The target is a thioredoxin-like fold domain-containing protein from Sulfuriflexus mobilis.

Target sequence: MKLVLLLAGPYSSCVKTQQIWQETCTKQNIELEVIDLEHTQGQALADRLNLKSFPALILSQKVIAVGNPDKQKAEKIMAGLIANAAR

Starting nanobody, numbered sequentially along the chain: EVQLVESGGGLVQAGDSLRLSCTASGRTSSIKFMAWFRQAPGKEREFVSVISWSSGPTDYADSVRGRFSISADSAKNTVYLQMNSLKPEDTAVYYCAVLRLGTSTDTGGPVLKMHWGQGTQVTVSS

Predicted structure:
Amino acid sequence: MKLVLLLAGPYSSCVKTQQIWQETCTKQNIELEVIDLEHTQGQALADRLNLKSFPALILSQKVIAVGNPDKQKAEKIMAGLIANAAR
Amino acid sequence: EVQLVESGGGLVQAGDSLRLSCTASGRTSSIKFMAWFRQAPGKEREFVSVISWSSGPTDYADSVRGRFSISADSAKNTVYLQMNSLKPEDTAVYYCAVLRLGTSTDTGGPVLKMHWGQGTQVTVSS
């Protein structure tokens, strides 16, 4: 399973959110790629998925979550993803 | 690859000042941000400060705003954290982090990579 985090917004929010999702993914041995919306690759992904809210966590062309979670919320979202993958 | 080395930690008294340094080596031309985080015993790692490498804008956690100052010497690939008016609650391991541009394994396009130092201990006694 490989997740994509699409970042936009102020520097501090981006750094905090990347730290939280990276730690959450690392604990579960899940690969994470992080893309900045300012880059053309990020804009293309946002257009392809018709994204209106950021940051966005994406799995296989599907938006899983948006916003800047705290660690507890990110871990809850991750647990749900792992449970669904087991089905 | 980027390697980060923190220095400047130590034991100080409440009210003292301390300056932390973090030097990046390796693939440093792609650095976008450098940041400080900290982790106190039994607590979650928390954001302290960030600096934009190219343009210089900074931000701080509310708990340190007005007391801590982040700065950079890009010629030396070094970020500093000046910590003034230290309090016992500032006791933590301080981690340097860098966000740099890397390359996607799937698309070959640019992605953001986060690298961490090993940390430096700061202890503030009352």

All structures and outcomes here are computed predictions, not laboratory measurements.

## Design 1: positions 50 and 111

What happens when the binder takes V50F in CDR2 and V111W in CDR3?

Result: Computed binding goes down sharply. Originally, V50 rests against target S12, and V111 against target E33 and V34. The variant cannot be placed reliably, perhaps because aromatic rings crowd these valine-sized spaces. The starting design remains the incumbent, the best so far.

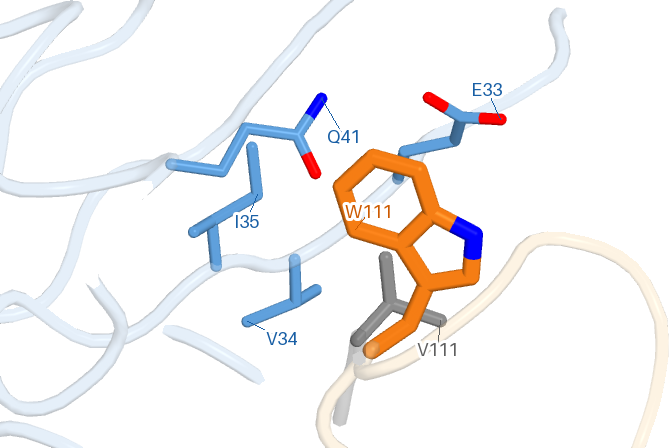
V111W beside target E33 and V34, with the old side chain gray, the new one orange and target residues blue. Dashes in these pictures mark polar contacts in a single prediction; the text follows the consensus of the predictions, so the two can differ.

## Design 2: positions 50 and 109

How does V50M fare with G109S in CDR3?

Result: The calculation disfavors the pair. M50 keeps target S12 and reaches V15, while S109 hydrogen-bonds to target Q41, which glycine only grazed. However, binder F33, S52 and P57 all lose target Y11, which may outweigh those gains. Neither edit is kept.

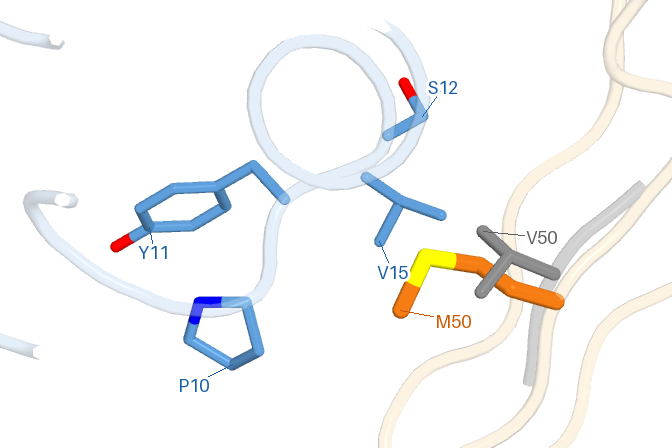
V50M with target P10, Y11, S12 and V15.

## Design 3: positions 59, 106 and 113

What follows from D59T in CDR2, with D106E and K113I in CDR3?

Result: Computed binding drops steeply, and the incumbent stays. D59 had hydrogen-bonded to target S12, D106 had formed a salt bridge with target K2, and K113 had brushed target Q18. Altering the aspartates could upset their polar pairings, but no dependable pose emerges to show this.

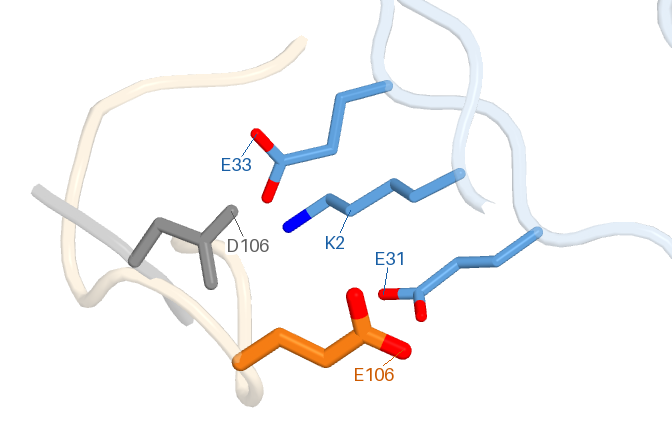
D106E, laid onto the earlier pose, with target K2, E31 and E33.

## Design 4: positions 32 and 112

What do K32H in CDR1 and L112V in CDR3 do?

Result: They are strongly disfavored by the calculation and dropped. In the incumbent, K32 forms a salt bridge with target E38, and L112's backbone hydrogen-bonds to target Q18 and V34. The new pose is uncertain. Histidine, shorter and mostly neutral, probably replaces lysine poorly, though valine may share the blame.

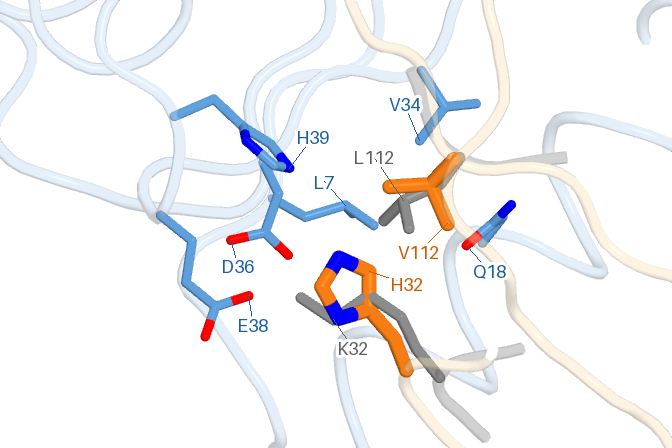
L112V and K32H with target Q18, V34, D36 and E38.

## Design 5: positions 33, 57 and 110

How does the binder respond to F33Y in CDR1, P57S in CDR2 and P110L in CDR3?

Result: Computed binding goes up, and this becomes the incumbent. Y33 retains target Y11 and adds V15. S57 stays against Y11, and both it and binder T58 gain backbone hydrogen bonds there, although binder S52 loses contact. L110 keeps target H39 and adds a backbone hydrogen bond to Q41. Replacing proline frees a backbone NH and relaxes the chain, which may help, but no edit can be credited alone.

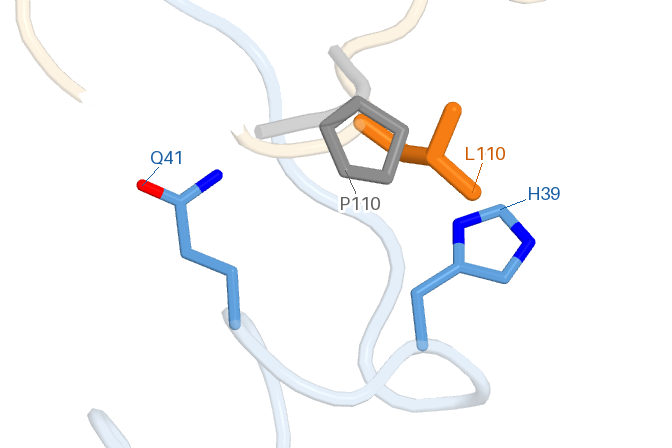
P110L with target H39 and Q41.

## Design 6: positions 57, 101 and 111

What comes of S57Y, together with L101P and V111T in CDR3?

Result: A large fall in computed binding leaves the incumbent in place. S57 had hydrogen-bonded to target Y11, L101 had skimmed target H39, and V111 had touched target E33. With no trustworthy pose, tyrosine's bulk, proline's rigidity and threonine's polarity all remain possible causes.

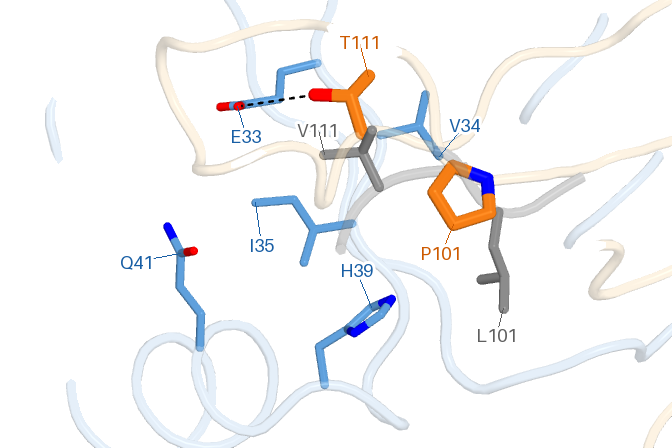
V111T and L101P with target E33, V34 and H39.

## Design 7: positions 110 and 111

How do the neighboring edits L110Q and V111H fare?

Result: The calculation heavily disfavors them, so neither is carried forward. L110 and V111 had offered nonpolar surfaces to target H39 and E33. Polar replacements may sit less well there, though the model settles on no convincing arrangement.

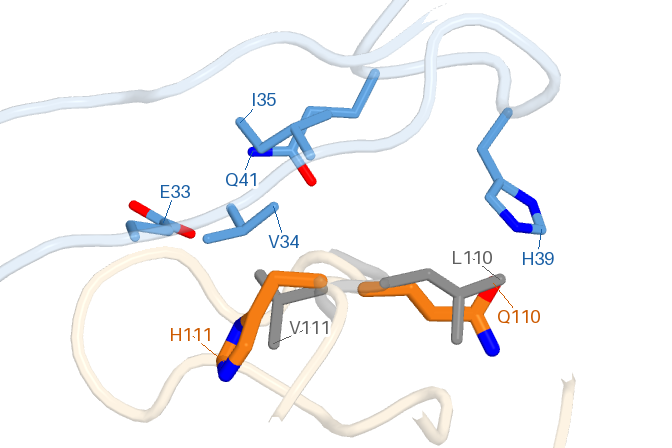
V111H and L110Q with target E33, H39 and Q41.

## Design 8: positions 104, 113 and 114

What is the effect of S104N, K113Y and M114R, all in CDR3?

Result: Computed binding goes far down, and the incumbent holds. S104 had hydrogen-bonded to target E33, K113 had grazed Q18, and M114 had lain against V15, Q18 and Q19. The binder now adopts a different pose: N104 and Y113 lack stable contacts, and R114 hydrogen-bonds to the backbone of target A46 and L51. Charged arginine may suit methionine's place on the helix poorly.

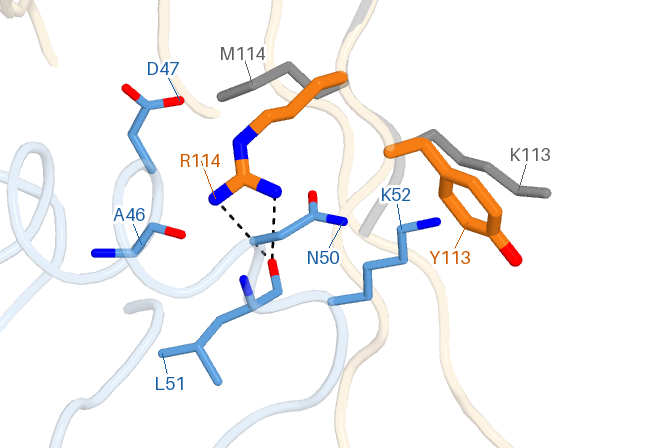
M114R and K113Y, with the old binder laid onto the new pose, near target A46 and L51.

## Design 9: positions 33 and 50

What happens with Y33D and V50S?

Result: This pair is strongly disfavored by the calculation and set aside. Y33 had covered target Y11 and V15, and V50 had met Y11 and S12. The variant has no reliable pose; small polar residues plausibly leave this hydrophobic patch poorly covered.

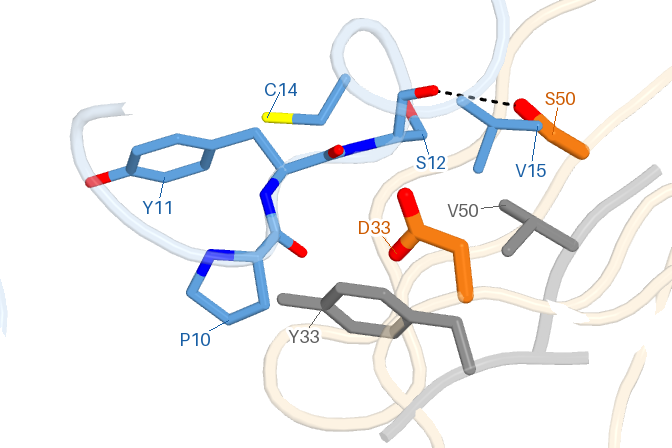
Y33D and V50S with target Y11, S12 and V15.

## Design 10: positions 104, 110 and 112

Where do S104K, L110Q and L112I lead?

Result: Computed binding falls a long way, so the incumbent is unchanged. S104 had engaged target E33, L110 had met H39 and Q41, and L112 had contacted Q18, V34 and D36. Lysine might be expected to attract E33, but no credible pose appears. L110Q recurs from design 7, making it a suspect without isolating it.

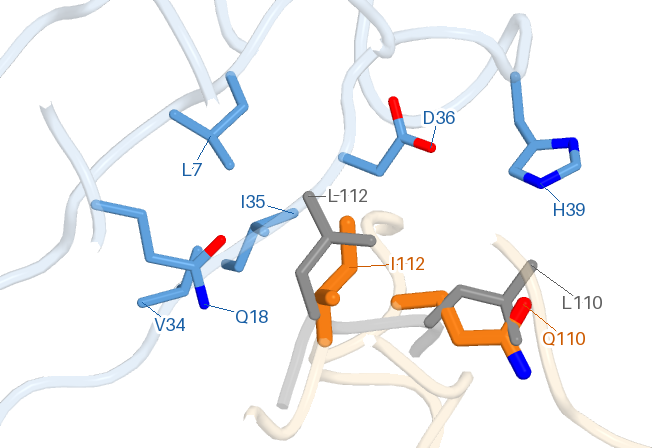
L112I and L110Q with target Q18, V34, D36 and H39.

## Design 11: positions 57, 104 and 110

What if S57P and L110P restore the original prolines, alongside S104D?

Result: The calculation disfavors this by a wide margin, and the edits are discarded. The prolines still touch target Y11 and H39, but these positions lose their backbone hydrogen bonds to Y11 and Q41. Binder T107 also loses its bond to Q41. D104 gains a salt bridge with target K2, yet puts negative charge beside E33, where serine had hydrogen-bonded. Both lost bonds and repulsion may contribute.

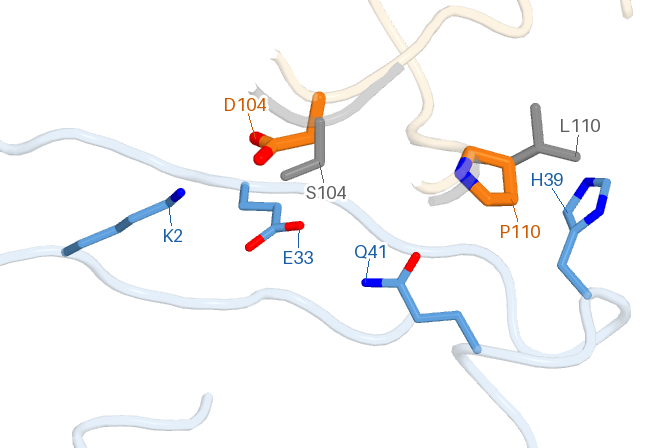
L110P and S104D with target K2, E33, H39 and Q41.

## Design 12: positions 110 and 112

What does exchanging leucine for its isomer, through L110I and L112I, do?

Result: Computed binding goes up substantially, giving a new incumbent. I110 preserves the contacts with target H39 and Q41. I112 keeps its backbone bonds to target Q18 and V34 but loses leucine's packing against V34 and D36. Binder S57 trades packing for further hydrogen bonding to target Y11. These shifts hardly explain the gain; β-branched isoleucine may steady an extended backbone beside the target strand. L112I also appeared in design 10, so its context evidently matters.

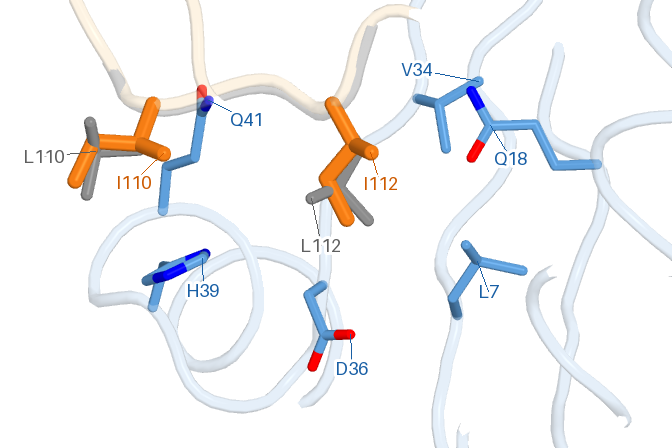
L112I and L110I with target Q18, V34, H39 and Q41.

## Design 13: positions 32 and 110

How does K32E fare when combined with I110L?

Result: Down goes computed binding, by a large amount, and the incumbent stands. E32 loses lysine's salt bridge with target E38 and finds no lasting partner. L110 makes the same contacts as isoleucine, while binder S57 loses its hydrogen bonding to target Y11. Charge reversal near E38 is a likely cause, though the return to leucine may also count.

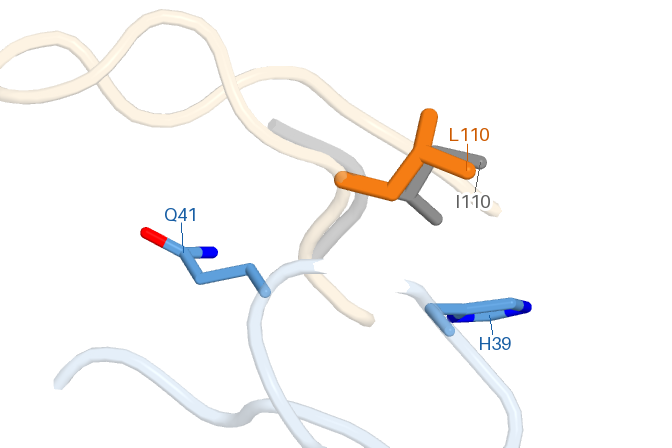
I110L with target H39 and Q41.

## Design 14: positions 106 and 111

What results from D106N and V111A?

Result: They are disfavored by the calculation and left behind. Neutral N106 escapes the like charges of target E31 and E33 but gives up the salt bridge, scarcely reaching target K2. A111 still touches E33 with a smaller side chain. The lost bridge or the reduced bulk could be responsible.

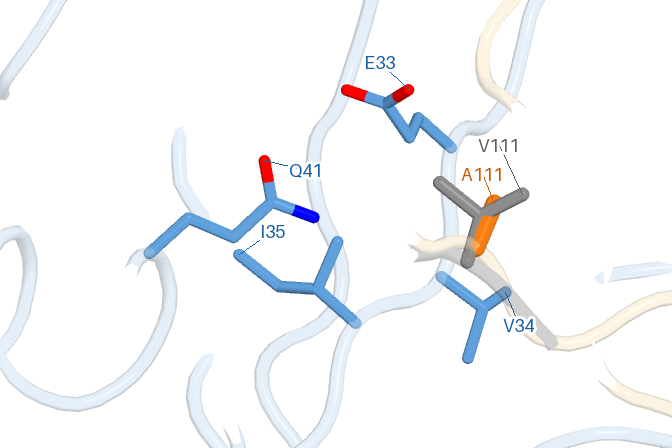
V111A with target E33, V34 and I35.

## Design 15: positions 109 and 111

What do G109L and V111S bring?

Result: Computed binding goes down, and the incumbent is retained. L109 leans against target I35 and Q41, where glycine had little contact, and S111 stays against target E33. However, binder T107 loses its hydrogen bond to Q41, I110 leaves target H39, and S57 loses some hydrogen bonding to target Y11. The edits may displace the loop.

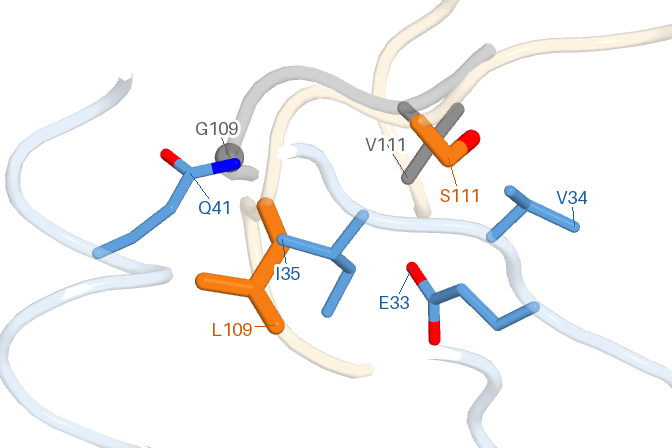
V111S and G109L with target E33, I35 and Q41.

## Design 16: positions 57 and 99

What happens when S57Y is paired with L99V in CDR3?

Result: The calculation strongly disfavors the pair, and neither is adopted. Y57 has no persistent contact where serine hydrogen-bonded to target Y11, and binder V50 and T58 also lose Y11. Shorter V99 gives up leucine's contact with target V15 and merely brushes Q18. Both edits seem to loosen the fit against this helix.

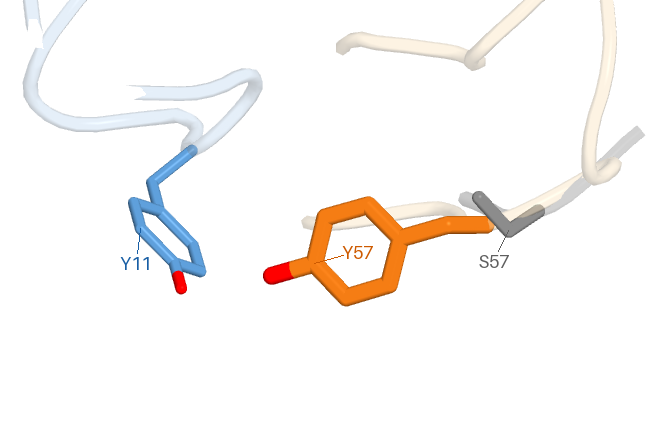
S57Y with target Y11.

## What the target wants

The best design overall is design 12, carrying F33Y, P57S, P110I and L112I. Its computed binding is far above the start's, and its predicted interface is confident.

Final sequence: EVQLVESGGGLVQAGDSLRLSCTASGRTSSIKYMAWFRQAPGKEREFVSVISWSSGSTDYADSVRGRFSISADSAKNTVYLQMNSLKPEDTAVYYCAVLRLGTSTDTGGIVIKMHWGQGTQVTVSS

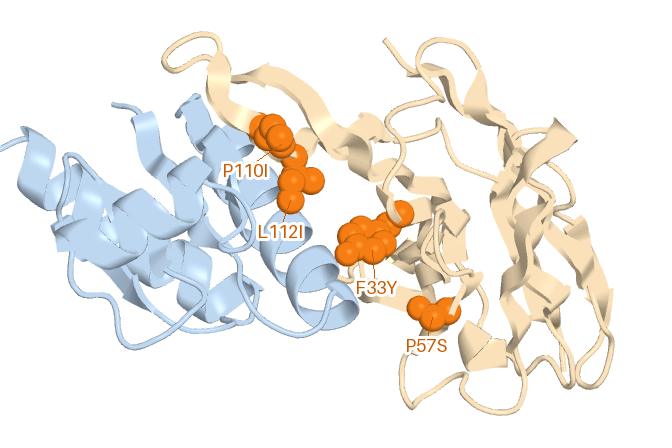
The final complex, with the target pale blue, the binder pale orange and side chains that differ from the start as orange spheres.

Because edits came in groups, preferences at single positions are inferences. Along the target helix spanning Y11 to Q19, the predictions favor an aromatic ring at binder position 33 and aliphatic or similarly nonpolar residues at V50, L99 and M114. Binder S57, T58 and D59 supply hydrogen bonds to target Y11 and S12, while framework F37, F47 and W116, never varied, add packing.

In CDR3, the predictions favor isoleucines at 110 and 112 around V111, with backbone hydrogen bonds to target Q18, V34 and Q41. Small hydroxyl side chains at binder S104 and T107 meet target E33 and Q41. The favored charges are positive at binder 32, opposite target E38, and negative at binder 106, opposite target K2.

The predictions weigh against combinations that remove those charges, restore proline at binder 57 and 110, put tyrosine at 57 or glutamine at 110, or replace G109, S104, V50 or V111. Above all, new contacts seem a poor trade when they cost the hold on target Y11.